Side-chain swaps in a minibinder against a Gossypium MATH domain-containing protein

Target, a MATH domain-containing protein from Gossypium: MGALGDSFDIEEFQTDSPLERSLITFDVTATVIKGYEVYQRNADALNKIFQNHAHFADQFQLKDRVFQSNIMNALAEIYLKLESNLGKLELTEIDDILVKVKDMEVTGLELSWLRKTLENQAEIKRVEEGIQESYLKLAKLKKKQRLE

Starting binder: SSLRERVSFFLAMVPYFYEPKFQKLVDYIEELIAELPEEERERYRRMLRRALREWEERQRRERQ

A model of the two together, with the target as the first chain:
Amino acid sequence: MGALGDSFDIEEFQTDSPLERSLITFDVTATVIKGYEVYQRNADALNKIFQNHAHFADQFQLKDRVFQSNIMNALAEIYLKLESNLGKLELTEIDDILVKVKDMEVTGLELSWLRKTLENQAEIKRVEEGIQESYLKLAKLKKKQRLE
Amino acid sequence: SSLRERVSFFLAMVPYFYEPKFQKLVDYIEELIAELPEEERERYRRMLRRALREWEERQRRERQ
Repeated sequence: MGALGDSFDIEEFQTDSPLERSLITFDVTATVIKGYEVYQRNADALNKIFQNHAHFADQFQLKDRVFQSNIMNALAEIYLKLESNLGKLELTEIDDILVKVKDMEVTGLELSWLRKTLENQAEIKRVEEGIQESYLKLAKLKKKQRLE
Repeated sequence: SSLRERVSFFLAMVPYFYEPKFQKLVDYIEELIAELPEEERERYRRMLRRALREWEERQRRERQ
């Protein structure tokens, strides 16, 4: 609480933009990964991304250091969320993340590996929902087959 | 993020893009603007034109 006790602790000025939120908290604790300043909590995730996809940022088209840091932090946060929760995400959550990934791809980041993982999970969820709907329909039809 | 927030975010980035991929960015922003309510579209198109002038000015200075 002490050194971090301002906006973060109070939740007073929520912003809907993940990049604006990252800017607000940027100075708390930061480190540099492959030339990008990110929060310490995101450093391991960004390192893993570079280890597994060494060239994903080769065509990154933004010149500004602050925009670059915001996008790398947002990417690392997505990575962390998926590492722990991919199978638990609802379709709406997956779709929201996909919008962010597509927006990041517009900046020149090569993220097809991430987008395809999310698309596959969304398809799994759609199939699972279809199976549940079919199961419920079958149960209703079986209830009706009684002769009394 | 709302569609308005996404458009505003990309508009802010326009002056800082490298030239080879710039048209892809512009095309994407125009697609997002077209999804806004009709009465708002011209306002955002004006903002895009202003951002494009800023980008051209930065390119001209960098070539000097």

All structures and outcomes were computed, and none was measured experimentally.

1. M13F+Y28W: probably a far worse binder than the start, which remained the reference. Binder Met13 had rested against target Leu62, Phe67 and Thr107, while binder Tyr28 hydrogen-bonded to target Asp103 and touched Val106. The variant could not be placed reliably. Bulkier rings may have fitted poorly, but neither swap was tested alone.

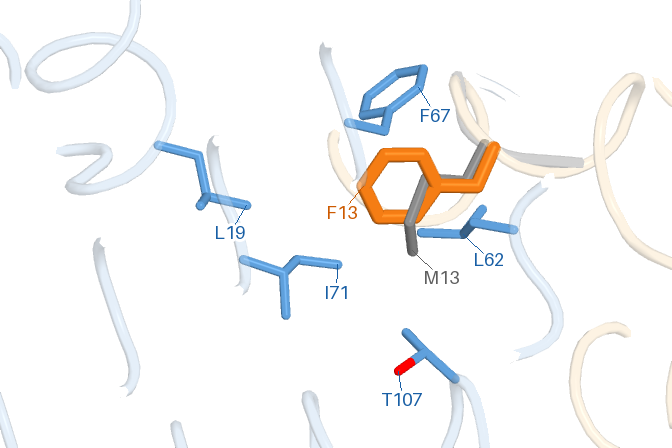
M13F laid onto the reference pose near target Leu62, Phe67 and Thr107, with the old side chain gray, the new one orange and target residues blue. These views use one predicted model apiece and draw its polar contacts as dashes; the discussion ignores those that don't recur across predictions.

2. The R6K+E62Q change was predicted to hurt binding severely. Binder Arg6, in helix 1, had formed a salt bridge with target Asp103 and leaned on Val99; binder Glu62, in helix 3, had paired with target Lys63. No dependable pose emerged, perhaps because lysine lacks arginine's broad hydrogen-bonding head, glutamine lacks a charge, or both.

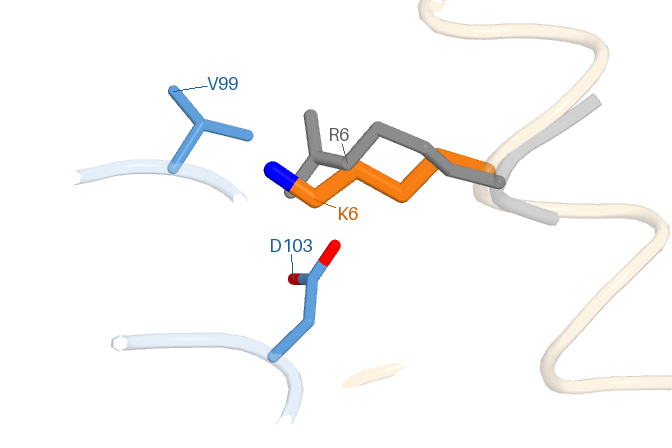
R6K beside target Val99 and Asp103.

3. Under the Y18K variant, the modelled interaction was strongly favoured, and it became the reference. This binder loop position kept its backbone hydrogen bond to target Gln61 and its packing against Gln61 and Lys63. Lysine added a hydrogen bond to the backbone of target Phe60, but the pose also moved, so that bond need not explain the gain.

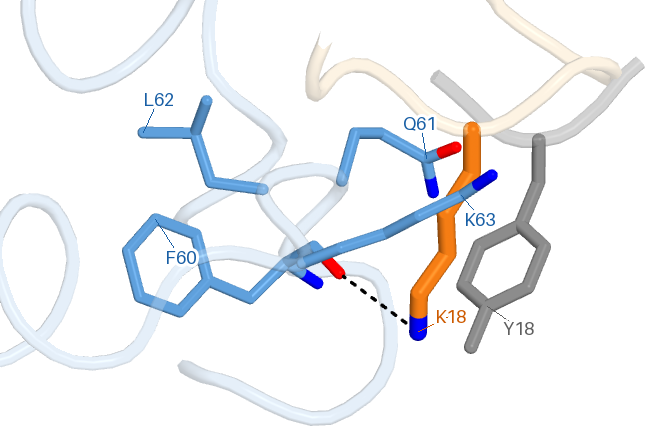
Y18K with target Phe60, Gln61, Leu62 and Lys63.

4. For predicted binding, F9Y+F10L was beneficial, and both helix 1 swaps were carried forward. Binder Tyr9 stayed on target Phe67 and also reached Leu4, while the smaller Leu10 kept target Asp103 but left Val106. Binder Leu25 now met target Val106, and binder Tyr28 packed against target Asp103, suggesting that helix 2 had settled closer. The bond from binder Lys18 to target Phe60 disappeared despite the improvement.

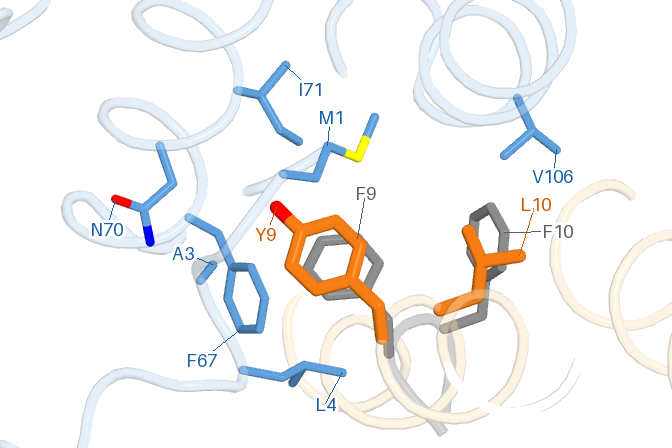
F9Y+F10L near target Leu4, Phe67 and Val106.

5. F17M+E62D: probably a neutral change, so the reference stood. Like phenylalanine, binder Met17 lay against target Gln61, Leu62 and Thr107, and binder Lys21 gained contact with target Gly108. The shorter Asp62 lost the salt bridge to target Lys63, which suggested that this pairing was dispensable.

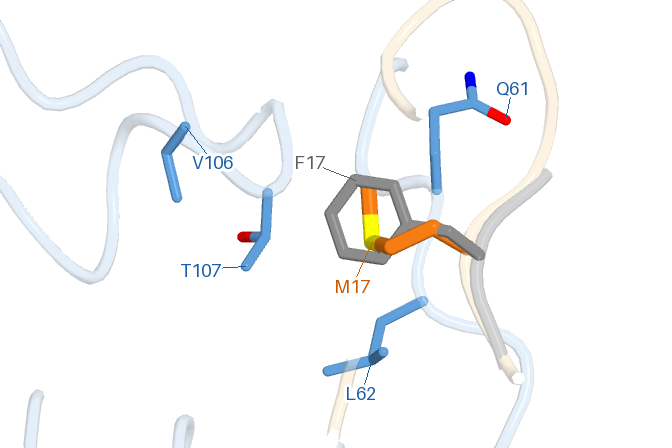
F17M among target Gln61, Leu62 and Thr107.

6. The Y9H+L25K change hurt computed binding badly. Binder Tyr9 had covered target Leu4 and Phe67, and binder Leu25 had met target Val106. The variant had no trustworthy placement. More polar side chains plausibly suited these hydrophobic partners poorly, though the two effects were not separated.

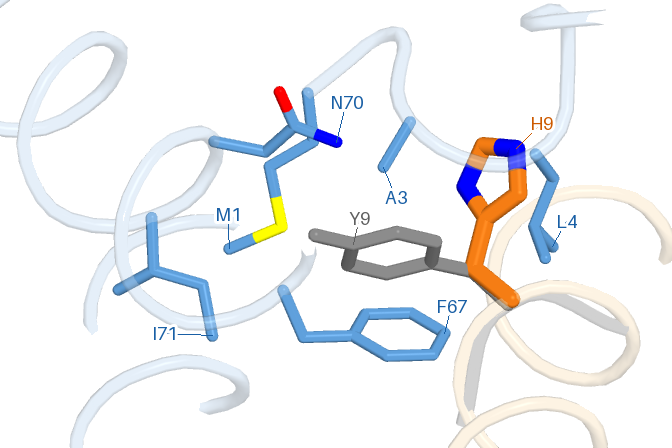
Y9H laid onto the reference pose near target Leu4 and Phe67.

7. With K21G+L25V, interaction was predicted to be favoured, and this helix 2 pair entered the reference. Binder Gly21 gave up most of the lysine's contact with target Gln61. Binder Val25 stayed on target Val106, now joined by binder Lys24, while binder Ala12 and Met13 lost packing against target Phe67 and Thr107, respectively. Smaller side chains may have let helix 2 sit better, but the contacts offered no clear explanation.

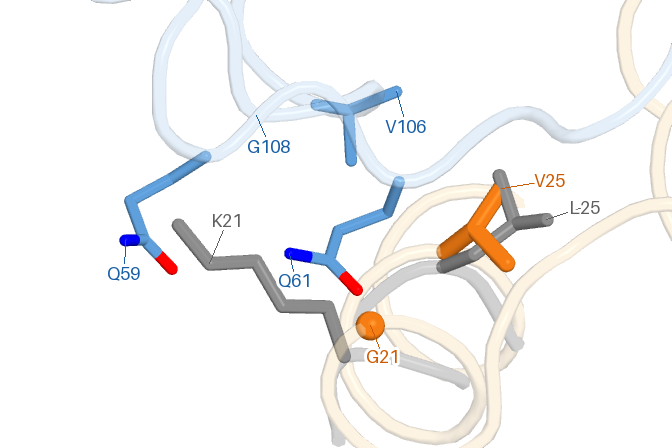
K21G+L25V with target Gln59, Gln61, Val106 and Gly108.

8. For modelled binding, Y16P+K24R was highly detrimental. In the binder loop, Pro16 preserved the backbone hydrogen bond to target Lys63 and contact with Asp64, but lost the tyrosine's packing on Phe67. Binder Arg24 only grazed target Val106 and its neighbours, and the pose shifted. Either loss of packing could have mattered.

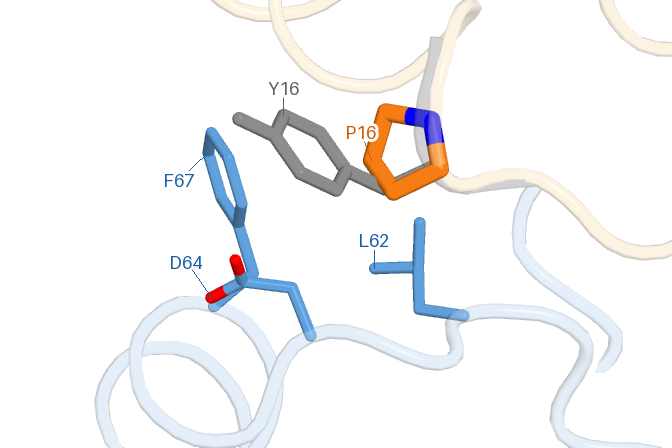
Y16P beside target Leu62, Asp64 and Phe67.

9. P20E+Y28K: probably a much worse binder. Binder position 20 remained at the fringe of target Gln61. Binder Lys28 still touched target Val106 but lost the tyrosine's hydrogen bond and packing with Asp103, forming no salt bridge in return. Binder Lys24 and Val25 also left target Val106, although binder Leu10 gained it. Removing the tyrosine seemed the likelier cause.

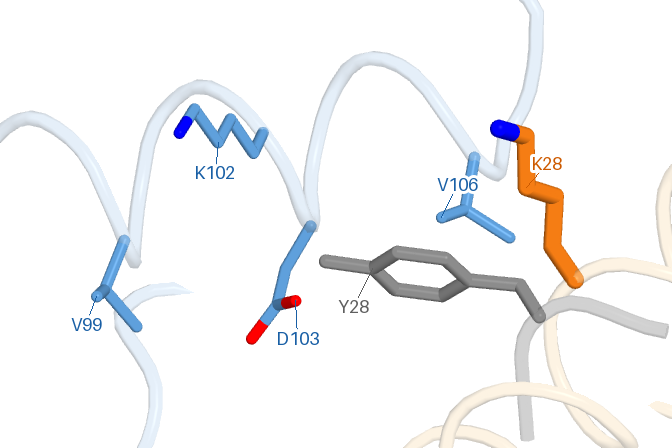
Y28K near target Val99, Lys102, Asp103 and Val106.

10. The A12S+P20E change was neutral for predicted binding and was not kept. Before and after, binder position 12 merely brushed target Phe67, and position 20 skimmed target Gln61, with glutamate also approaching Gln59. Tolerance of P20E here pointed further toward Y28K as the liability in step 9.

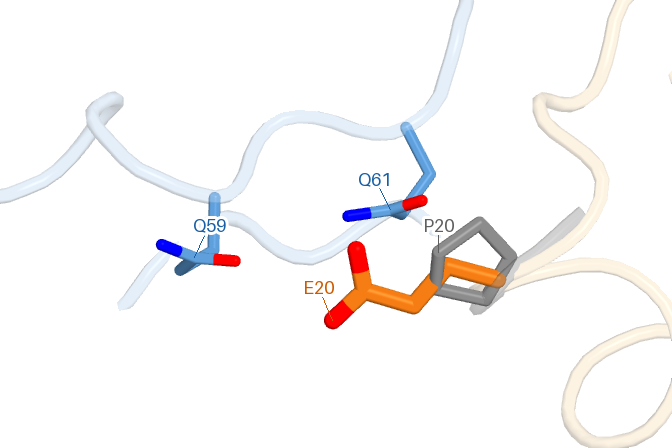
P20E beside target Gln59 and Gln61.

11. Under P20L+E62D, the computed interaction was essentially unaffected, and the reference stayed. Binder Leu20 packed against target Gln61, binder Met13 regained target Thr107, and this time binder Asp62 held the salt bridge to target Lys63. The extra packing brought no evident benefit.

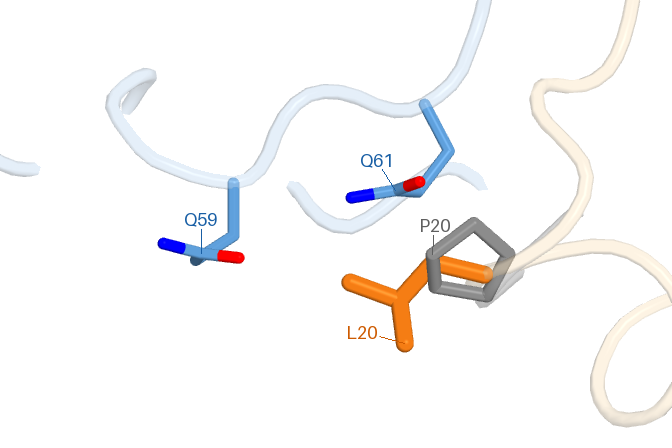
P20L beside target Gln59 and Gln61.

12. For expected binding, Y9N was neutral and was not adopted. In this reference binder Tyr9 lay on target Phe67, whereas Asn9 found no lasting partner. The ring therefore appeared optional, which cast more suspicion on L25K in step 6, although histidine was never tested alone at position 9.

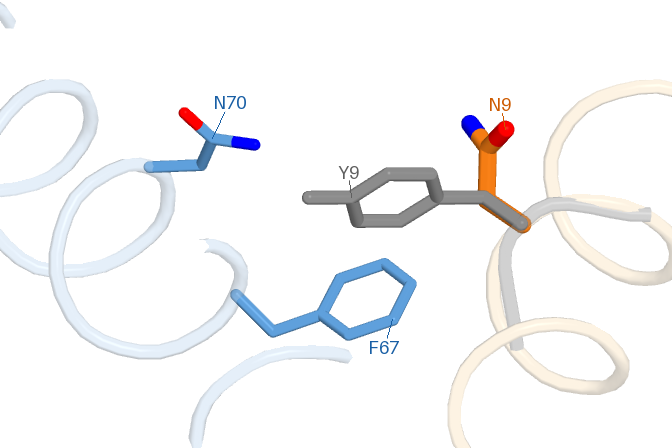
Y9N near target Phe67 and Asn70.

13. M13H: probably a far weaker binder. Binder Met13 had nestled against target Leu62 and Phe67, and this swap alone left the complex without a reliable pose. That hydrophobic patch seemed to prefer a flexible, nonpolar chain to a rigid ring, consistent with step 1.

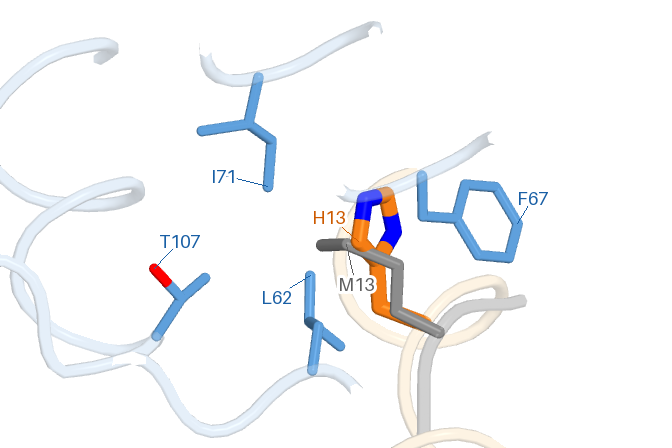
M13H among target Leu62, Phe67, Ile71 and Thr107.

14. The R6Q+L10A change was predicted to hurt binding greatly. No credible pose was found. Glutamine could not reproduce the salt bridge from binder Arg6 to target Asp103, whereas binder Leu10 had only skirted target Asp103 and Val106. As in step 2, losing arginine was a plausible cause, but it was not isolated.

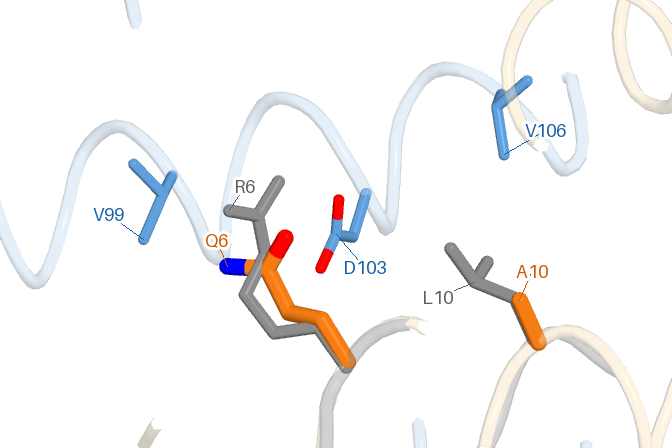
R6Q+L10A laid onto the reference pose near target Val99, Asp103 and Val106.

15. With K18Y, the modelled interaction was about unchanged, so lysine stayed. Binder Tyr18 kept the backbone bond to target Gln61 and added packing on Leu62, but lacked the bond to target Phe60 that the reference had recovered. Reversing step 3 thus cost little, suggesting that lysine's earlier advantage depended on the surrounding sequence or pose.

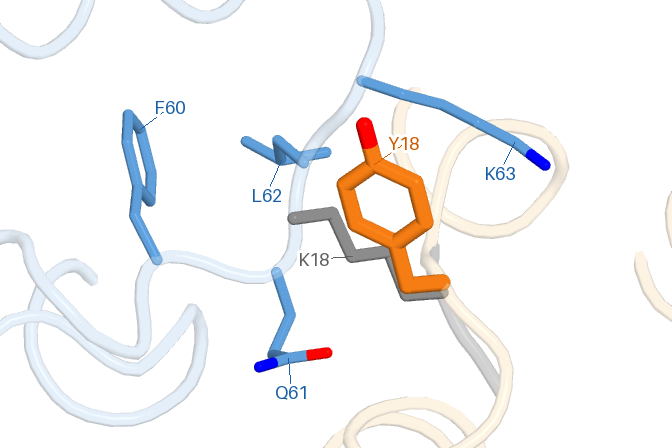
K18Y with target Phe60, Gln61, Leu62 and Lys63.

16. For predicted binding, F17K+E62Q was severely detrimental. Binder Phe17 had sat among target Gln61, Leu62 and Thr107, and binder Glu62 had paired with target Lys63; the variant could not be positioned with confidence. Since methionine was tolerated at position 17, burying a charge there may have been costly, though E62Q could have contributed.

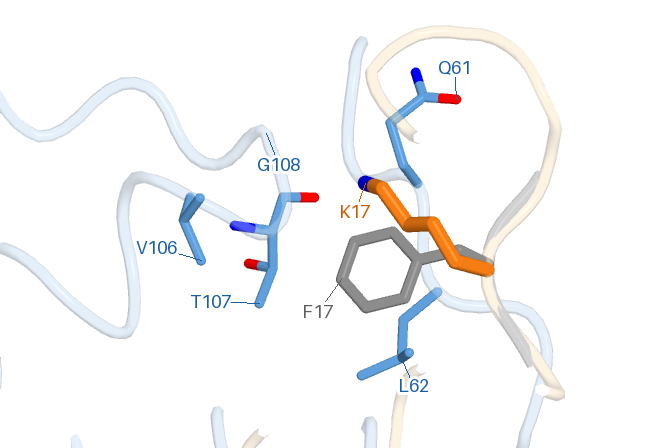
F17K laid onto the reference pose near target Gln61, Leu62 and Thr107.

17. L32A+E62Q: probably a far poorer binder. Binder Gln62 replaced the salt bridge to target Lys63 with a hydrogen bond, and binder Lys24 left target Val106. New contacts from binder Leu10 and Tyr28 to target Asp103, and from binder Met13 to target Thr107, did not compensate. Binder position 32 had no persistent target contact either way, so alanine may have loosened the binder's own core. However, every variant containing E62Q fared badly, leaving the cause unresolved.

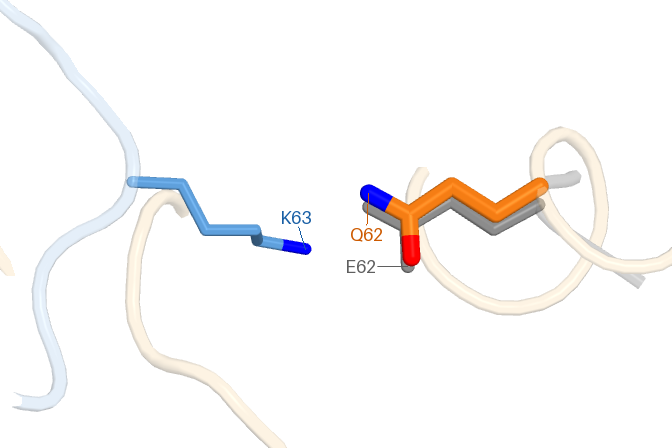
E62Q beside target Lys63.

The best design was the reference from step 7, carrying F9Y+F10L+Y18K+K21G+L25V. It had a confidently modelled interface and was predicted to bind far better than the start.

Final binder: SSLRERVSYLLAMVPYFKEPGFQKVVDYIEELIAELPEEERERYRRMLRRALREWEERQRRERQ

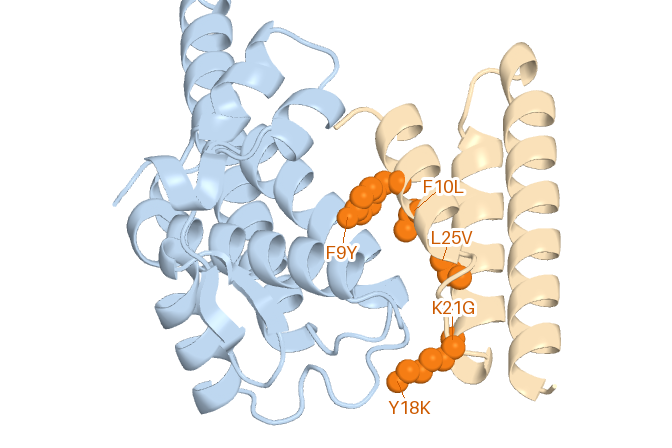
The final complex, with the target pale blue, the binder pale orange and the side chains changed from the start as orange spheres.

The predictions favoured a binder loop whose backbone at positions 16 and 18 hydrogen-bonded to target Lys63 and Gln61. Around it, they favoured binder Met13 against target Leu62 and Phe67, Tyr16 against target Phe67, and phenylalanine or methionine at position 17 against target Leu62 and Thr107. Binder Arg6 and Tyr28 supplied a salt bridge and a hydrogen bond to target Asp103, while binder Lys24 and a small hydrophobic residue at position 25 covered target Val106. Binder positions 9, 12, 18 and 20 tolerated some variation in the final background.

The clearest swap to avoid was histidine at binder position 13. On the weaker evidence of paired swaps, the predictions also disfavoured lysine at 17, 25 or 28, proline at 16, replacing Arg6, trimming Leu32, and glutamine in place of an acidic residue at 62.